The target is the LPS-assembly lipoprotein LptE from Betaproteobacteria.

Target sequence: MSWSSRARLCALVVLTATLAACGFHLRGQATYVFSSVYVNVAGAPVFESELKRSLEGAGSAKLAPTAAAADVILNIPPIVDEKDVLSLSAGGSVREFSLLMRVGFRLHDKDGLDWLPPGEVVVRRSYTFNETEVLARDAEEQRLLREMQSDAIAQLIRRLQAAKRP

Starting nanobody, numbered sequentially along the chain: EVQLVESGGGLVQPGGSLRLSCAASGFSFSSAYMSWVRQAPGKGLEWIGRISMMNYIQYNPSLKSLVTISRDNSKNTLYLQMNSLRAEDTATYYCARDDYGKEALDYWGQGTTVTVSS

Folding the sequences together gives this model.
């Protein structure tokens, strides 16, 4: 193996590492305008847990243990899920269902000033039903509902990143 | 064909705890919203709370600290956990299927009676 071949490989590795480091380093600045948040989710402890993990993973804000210790308070009222019929088979049985999840939110400070307009994240999914696969139906529905929860949390995180000081 | 059967009521001392059960049949339990309601002797109906398909719960604010609603879809059973019971919690407790789109409770159980006294 020649000396020039080793030098070319080393230079390529260094170049690719520096480009990756520069790009990722520039993305590492503050994600939120607030430094701490108190999270209050009504009646949804699994949703709350996943939301808290996503907030910590997304960047520059810490979870506050109390509302008094926080820059902002995130309130999520009771979450709504719905299931509706979309279509029927020729025999009149259900062929398609629609699932809907609505996550209302308010982000405000201790003075009651909103750092975002109060809003709602809405997630929709549909699935088809085959009568010969009844046992798989409940598993697919549960999978979709869990995916919809994760999607709603991801959308909520993006909304929080747009917050501005009043 | 829709049937809702409450159980677990009885006599309990002040400060005690009790878990009520509601066995459901005749409909797709896993896709239904379910509610608990109570009625104290000589009083009107008091809504306790509802639970969604994903176990998202809405409680009556006045009862929120006293109760926990849960469900077990594998057993078609709705639960109401009550803690730190007081004499004013004496009531008949009903489970009901919650038609969320119509904001109505369309099928009711016969109820189970809880008495809180020393």
């Amino acid at each position: 193996m020649s000396w020039s071949s080793r030098a070319r490989l080393c230079a390529l590795v260094v170049l690719t590492a520096t480009l990756a480091a520069c790009g990722f380093h520039l993305r590492g600045q503050a994600t939120y305008v607030f430094s701490s948040v108190y999270v209050n989710v009504a009646g949804a402890p699994v949703f709350e847990s996943e939301l808290k993990r996503s907030l910590e993973g997304a960047g520059s804000a810490k979870l506050a243990p109390t509302a008094a210790a926080a820059d902002v308070i995130l309130n999520i009222p009771p979450i709504v899920d719905e299931k509706d019929v979309l279509s029927l088979s020729a025999g009149g049985s259900v062929r398609e269902f629609s699932l809907l999840m609505r996550v209302g939110f308010r982000l405000h400070d201790k003075d009651g000033l909103d750092w975002l307009p109060p809003g709602e994240v809405v997630v929709r999914r549909s699935y088809t039903f085959n009568e010969t696969e009844v046992l798989a139906r409940d598993a697919e529905e549960q999978r979709l509902l869990r995916e919809m929860q994760s999607d709603a949390i991801a959308q909520l995180i993006r909304r929080l990143q747009a917050a501005k000081r009043p | 064909e829709v049937q809702l059967v409450e159980s677990g009521g009885g006599l309990v001392q002040p400060g005690g705890s009790l878990r009520l059960s509601c066995a459901a049949s005749g409909f797709s339990f896993s896709s239904a919203y379910m509610s608990w309601v109570r009625q104290a002797p000589g009083k009107g109906l008091e809504w306790i709370g509802r639970i969604s398909m994903m176990n998202y719960i809405q409680y009556n604010p006045s009862l929120k600290s006293l109760v926990t609603i849960s469900r077990d879809n594998s057993k078609n059973t709705l639960y109401l956990q009550m803690n730190s019971l007081r004499a004013e919690d004496t009531a008949t407790y009903y489970c009901a299927r919650d038609d969320y789109g119509k904001e109505a409770l369309d099928y009711w159980g016969q109820g189970t009676t809880v008495t809180v006294s020393s």

Every structure and outcome here is a computed view of the interface, and none comes from a laboratory measurement.

## Candidate 1: Y56L

Against the target, the Y56L variant is predicted to perform far worse than the starting design. The binder's Tyr56, in CDR2, rests against target residues Ala44, Ile79, Asp81 and Met101 and hydrogen-bonds to Gln149. Leucine is hydrophobic but has neither the broad ring nor the hydroxyl. The variant cannot be placed reliably on the target, and the starting design remains the current lead.

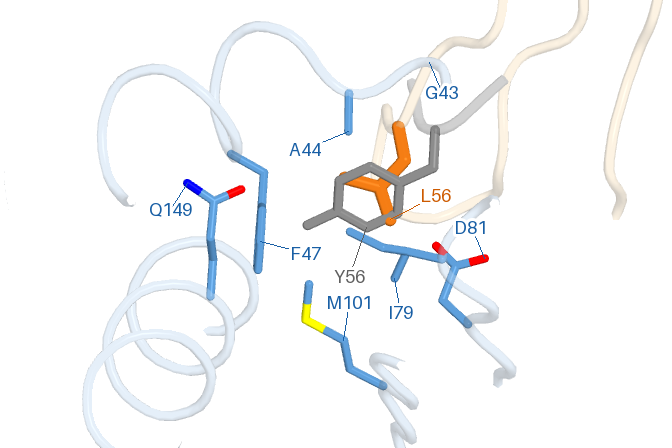
Y56L, with the old side chain gray, the new one orange and target residues blue, including Ala44, Ile79, Asp81, Met101 and Gln149. Here and below, any dashes link polar atoms that lie close in one sampled model; the description keeps to bonds found in a majority of the models.

## Candidate 2: Y56A

As for Y56A, the binder ends up with far worse predicted binding, again without a dependable pose. Alanine cuts the side chain back to a methyl group. Together with the leucine result, this suggests that the site needs tyrosine's shape, its hydrogen bond or both.

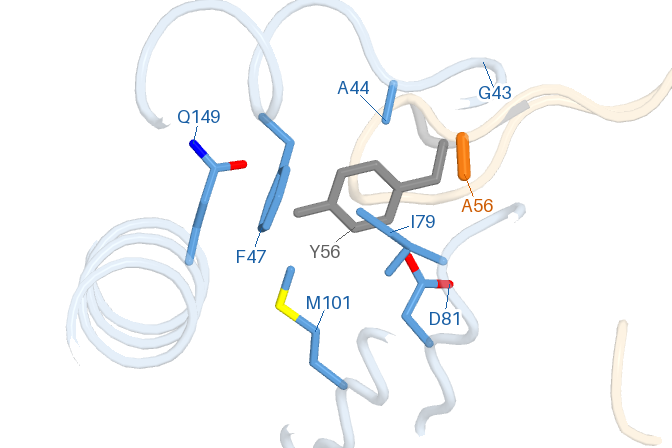
Y56A among target residues Ala44, Phe47, Ile79, Asp81, Met101 and Gln149.

## Candidate 3: M53Y

M53Y seems to diminish predicted affinity sharply. In CDR2, the binder's Met53 lies along the target strand at Asp81, Glu82 and Lys83, and its backbone hydrogen-bonds to Asp81. A rigid ring may not fit where flexible methionine does, though the variant's placement is too uncertain to confirm a clash.

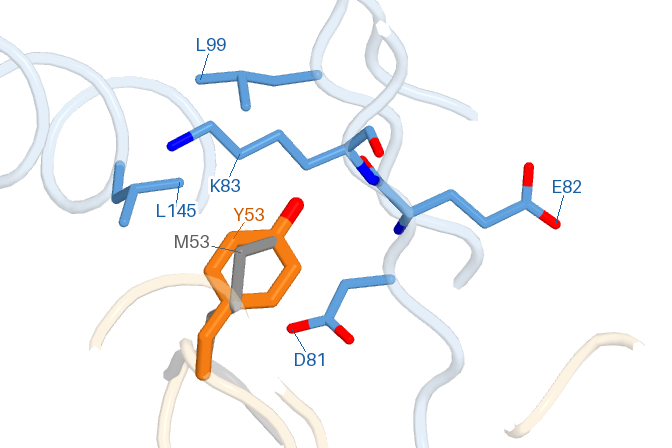
M53Y beside target residues Asp81, Glu82, Lys83, Leu99 and Leu145.

## Candidate 4: M53D

The M53D variant is also predicted to perform far worse than the current lead, and no trustworthy binding mode emerges. Aspartate offers little of methionine's packing surface and would bring a negative charge near the target's Asp81 and Glu82. Lost packing and repulsion are both plausible causes.

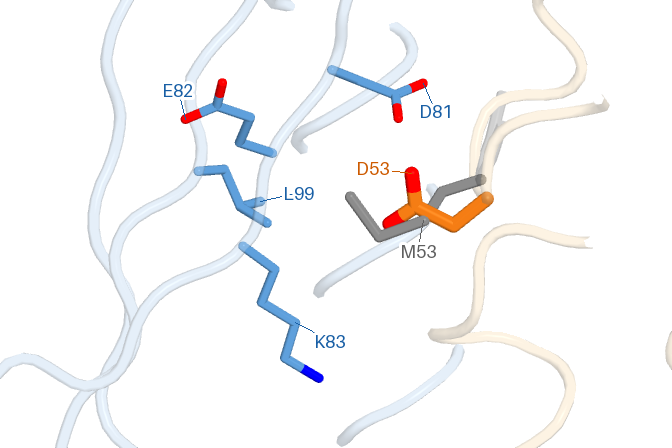
M53D, laid onto the earlier design's pose, with target residues Asp81, Glu82, Lys83 and Leu99.

## Candidate 5: M54L

With M54L, the binder ends up with better predicted binding, and this candidate becomes the current lead. At this CDR2 position, both residues make a backbone hydrogen bond to the target's Asp81 and lean on its helix at Leu145, Arg146 and Gln149. The unchanged contacts do not explain the gain, though the less flexible leucine may give up less freedom on binding.

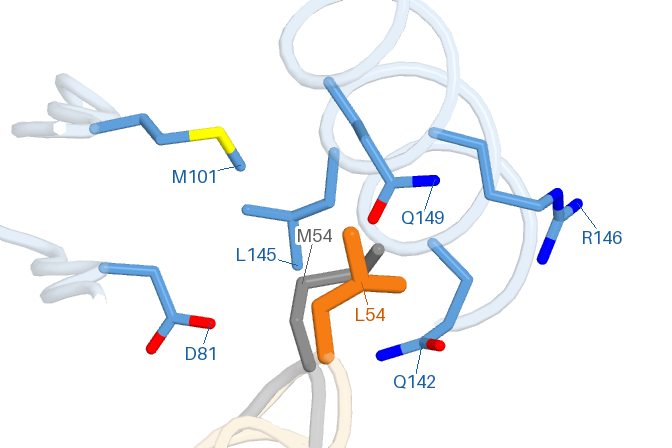
M54L with target residues Asp81, Leu145, Arg146 and Gln149.

## Candidate 6: S31Q

S31Q appears to weaken modelled affinity greatly. The binder's Ser31, in CDR1, hydrogen-bonds to the target's Lys83 in the starting design and to its Glu141 in the current lead. Glutamine can form hydrogen bonds too, but may be too long for this spot. The variant yields no reliable pose in which to check that idea.

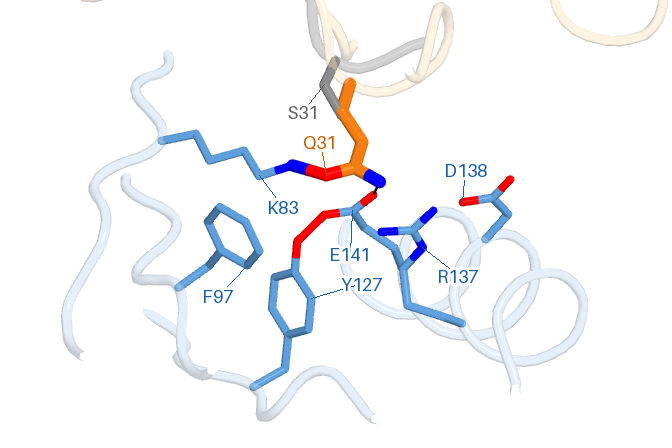
S31Q near target residues Lys83, Arg137, Asp138 and Glu141.

## Candidate 7: Y100Q

Against the target, the Y100Q variant is expected to perform worse than the current lead. The binder's Tyr100, in CDR3, sits against the target's Val80, whereas glutamine only grazes the target's Lys83. The binder's Ser30 gains a backbone hydrogen bond to target Gln142, but this apparently cannot replace the ring's hydrophobic packing.

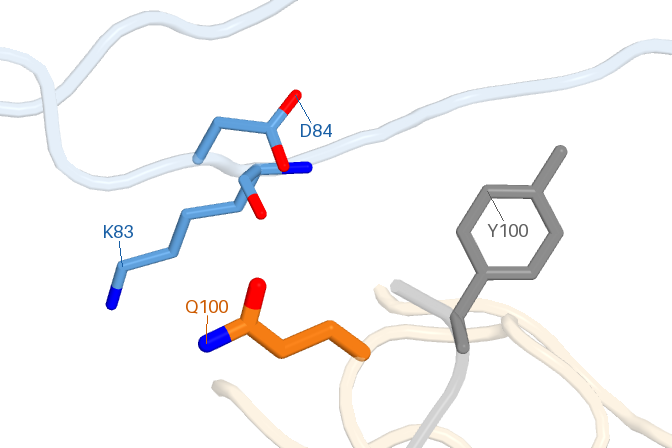
Y100Q, with the old binder laid onto the new pose, near target residues Lys83 and Asp84.

## Candidate 8: S31N

As for S31N, the binder ends up binding far worse in the prediction. Asparagine keeps serine's hydrogen bond to target Glu141 and adds others to Asp138 and Gln142, while the binder's Ser30 backbone also bonds to Gln142. However, the binder's Met53 loses its backbone bond to target Asp81 and its packing against Asp81 and Glu82. The larger residue may engage the helix at the expense of the strand, so extra hydrogen bonds need not mean a better interface.

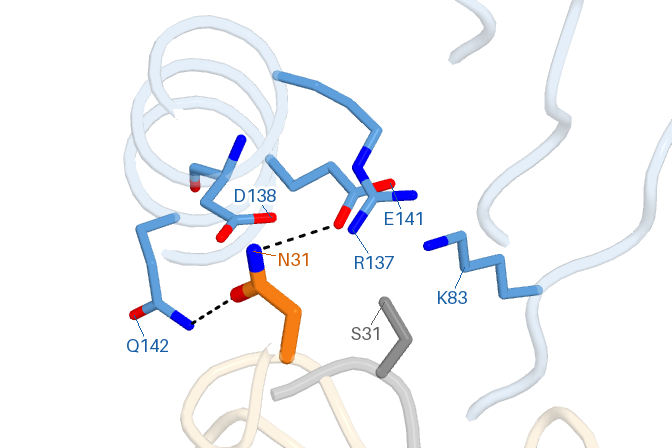
S31N with target residues Lys83, Arg137, Asp138, Glu141 and Gln142.

## Candidate 9: N55Q

N55Q seems to leave predicted affinity intact. The binder's Asn55, in CDR2, only brushes the target's Gly43, and glutamine does the same. Lengthening a side chain with so little involvement apparently changes little, and the edit is not kept.

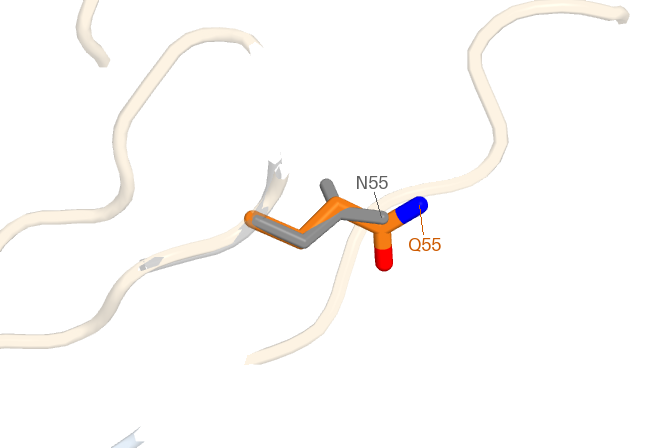
N55Q, with no target residue close enough to be drawn.

## Candidate 10: S31I

The S31I variant is predicted to perform far worse than the current lead. Isoleucine presses against target Lys83 and Glu141 but cannot supply serine's hydrogen bond, and the binder's Leu54 loses contact with target Arg146 and Gln149. All three replacements for Ser31 are larger and fare badly, whether polar or not, which points to a size limit.

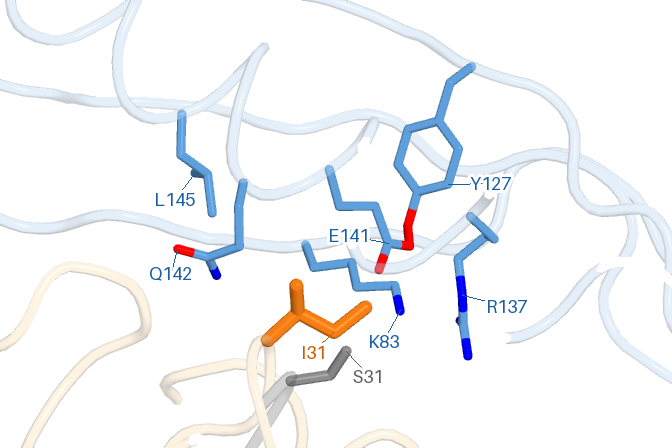
S31I among target residues Lys83, Glu141, Gln142 and Leu145.

## Candidate 11: D99P

With D99P, the binder ends up with better computed binding, making M54L/D99P the current lead. The binder's Asp99, in CDR3, has no consistent target contact, and proline scarcely reaches the target's Lys83.

The larger changes lie elsewhere. The binder's Ser30 and Ser31 gain backbone hydrogen bonds to target Gln142 and Lys83, respectively, and Ser31 also bonds to target Asp138. In exchange, the binder's Tyr33 and Met53 each lose a hydrogen bond to target Asp81, and Met53 stops packing against it. Proline may act indirectly, by stiffening CDR3 or by removing a negative charge near an acidic surface.

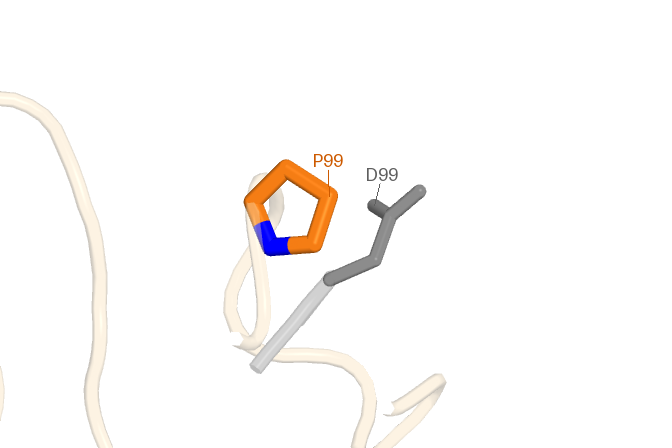
D99P, with the old binder laid onto the new pose and no target residue near enough to be drawn.

## Candidate 12: Y100R

Y100R appears to leave modelled affinity about the same, and is not adopted. In the current lead, the binder's Tyr100 now lies against target Lys83, Val85 and Phe97 and makes a backbone-to-backbone hydrogen bond with Lys83. Arginine keeps both interactions with Lys83 but loses the other two, and the binder's Ile57 stops packing against target Gly43. In this setting, the backbone bond may matter more than the ring.

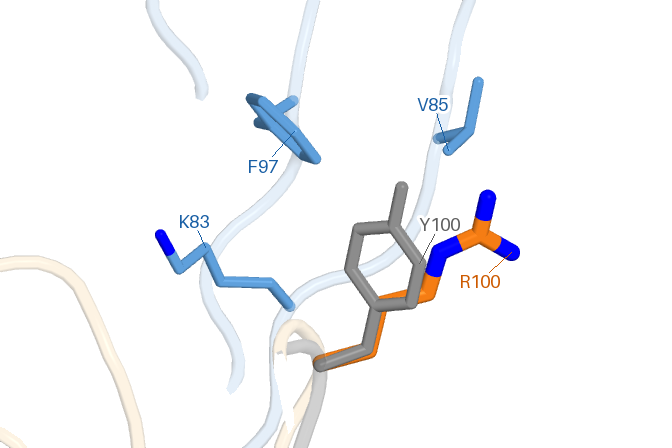
Y100R beside target residues Lys83, Val85 and Phe97.

## Candidate 13: N55G

Against the target, the N55G variant is predicted to perform on par with the current lead, which stays unchanged. Glycine has the same marginal contact with target Gly43 as asparagine. Since the side chain can be either lengthened or removed, it probably contributes little.

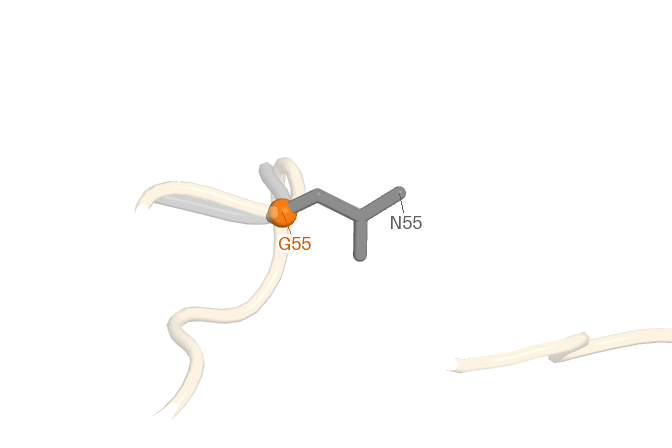
N55G, with no target residue within drawing range.

## Candidate 14: Y100F

As for Y100F, the binder is expected to bind about as well as before, so tyrosine stays. Phenylalanine retains the backbone bond to target Lys83 and the packing against Lys83 and Val85, though not Phe97. The binder's Met53 gains contact with target Glu141, while its Ile57 loses packing against target Gly43. The tyrosine hydroxyl looks dispensable.

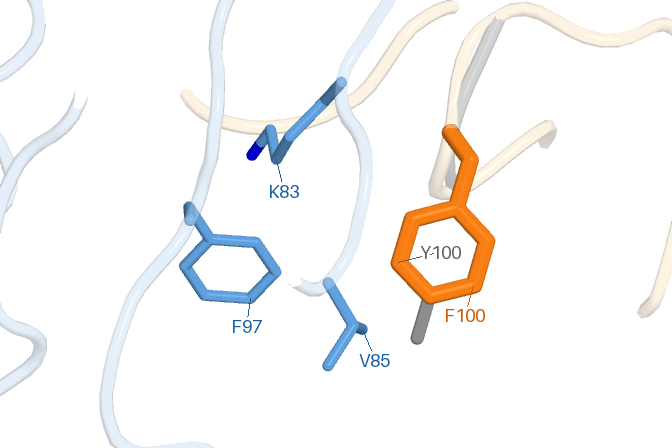
Y100F beside target residues Lys83, Val85 and Phe97.

## Candidate 15: Y33S

Y33S seems to enhance predicted affinity, and Y33S/M54L/D99P becomes the current lead. The binder's Tyr33, in CDR1, covers target Asp81 and Glu82 and hydrogen-bonds to their backbone, whereas serine hardly reaches Asp81.

With the ring gone, the binder's Met53 recovers its backbone bond to target Asp81 and packs against Asp81 and Glu82. Meanwhile, the binder's Arg50 loses a hydrogen bond to the Asp81 backbone, and its Met53 and Tyr100 lose contact with target Leu145 and Phe97, respectively. The smaller residue may let CDR2 settle more closely onto the strand, outweighing these losses.

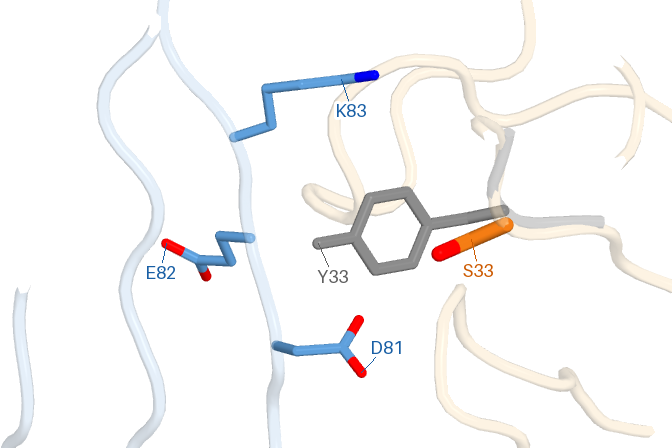
Y33S next to target residues Asp81, Glu82 and Lys83.

## Candidate 16: S30L

The S30L variant is computed to perform on par with the current lead and is not carried forward. In CDR1, the binder's Ser30 makes a backbone hydrogen bond to target Gln142, while leucine instead rests on Asp138 and Gln142. The binder's Met53 also loses its backbone bond to target Asp81. The new packing may roughly offset the lost bonds.

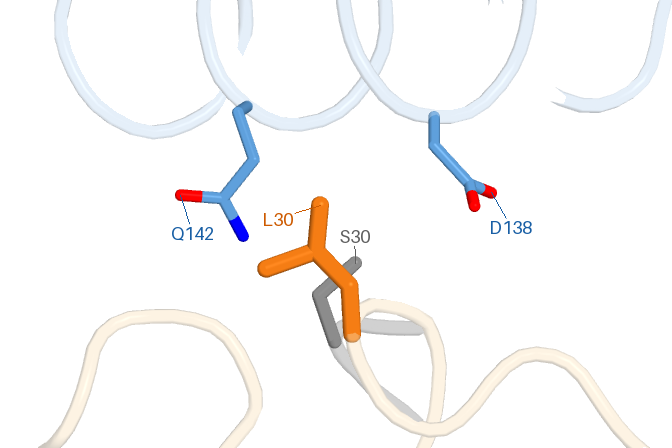
S30L next to target residues Asp138 and Gln142.

## Candidate 17: L54W

With L54W, the binder ends up with far worse predicted binding, and leucine stays. Tryptophan contacts target Asp81, Met101, Leu145 and Met148 and hydrogen-bonds to the Leu145 backbone, but gives up leucine's backbone bond to Asp81 and its packing against Arg146 and Gln149.

The binder's Arg50 gains a salt bridge with target Asp81, and its Met53 meets target Leu99 and Leu145. Yet the binder's Ser28, Ser30 and Ser52 lose hydrogen bonds to target Asp138, Gln142 and Asp81, respectively. The bulky indole probably makes room for itself by shifting both CDR1 and CDR2.

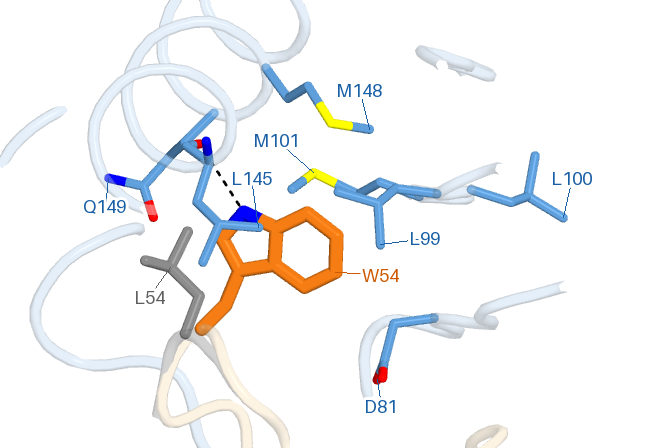
L54W among target residues Asp81, Met101, Leu145, Met148 and Gln149.

## The final design

The best design overall is Y33S/M54L/D99P, which is predicted to bind far better than the starting nanobody and has a confidently modelled interface.

Final sequence: EVQLVESGGGLVQPGGSLRLSCAASGFSFSSASMSWVRQAPGKGLEWIGRISMLNYIQYNPSLKSLVTISRDNSKNTLYLQMNSLRAEDTATYYCARDPYGKEALDYWGQGTTVTVSS

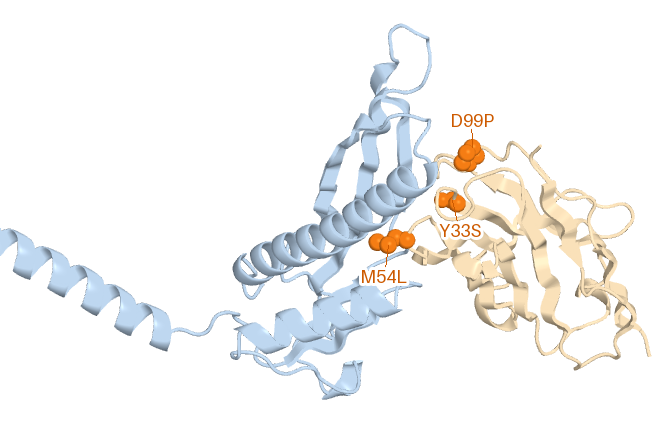
The whole final complex, with the target pale blue, the binder pale orange and the side chains changed by Y33S/M54L/D99P as orange spheres.

## What this target wants from a binder

The predictions favor a binder whose CDR2 sits closely on the target strand around Asp81, a residue that hydrogen-bonds with the binder's Ser52 and the backbones of Met53 and Leu54. They favor flexible methionine at binder position 53 and leucine at 54, against the target helix. Tyrosine is preferred at binder position 56, where it spans target Ala44, Phe47, Ile79, Asp81 and Met101 and bonds to Gln149.

In CDR1, small side chains are favored: serine at 31 to hydrogen-bond with target Lys83 and Glu141, and serine at 33, apparently to leave room. In CDR3, proline is preferred to aspartate at 99. With that proline present, position 100 bonds to target Lys83 through its backbone and accepts tyrosine, phenylalanine or arginine. Binder positions 30 and 55 also tolerate the edits tried. The salt bridge between the binder's Lys102 and target Asp84 is not tested by any edit.

The predictions argue against enlarging the binder's Ser31, putting tyrosine or aspartate at 53, putting tryptophan at 54, or trading Tyr56 for a smaller aliphatic residue. An edit that adds local contacts is best judged by what it does to the rest of the interface.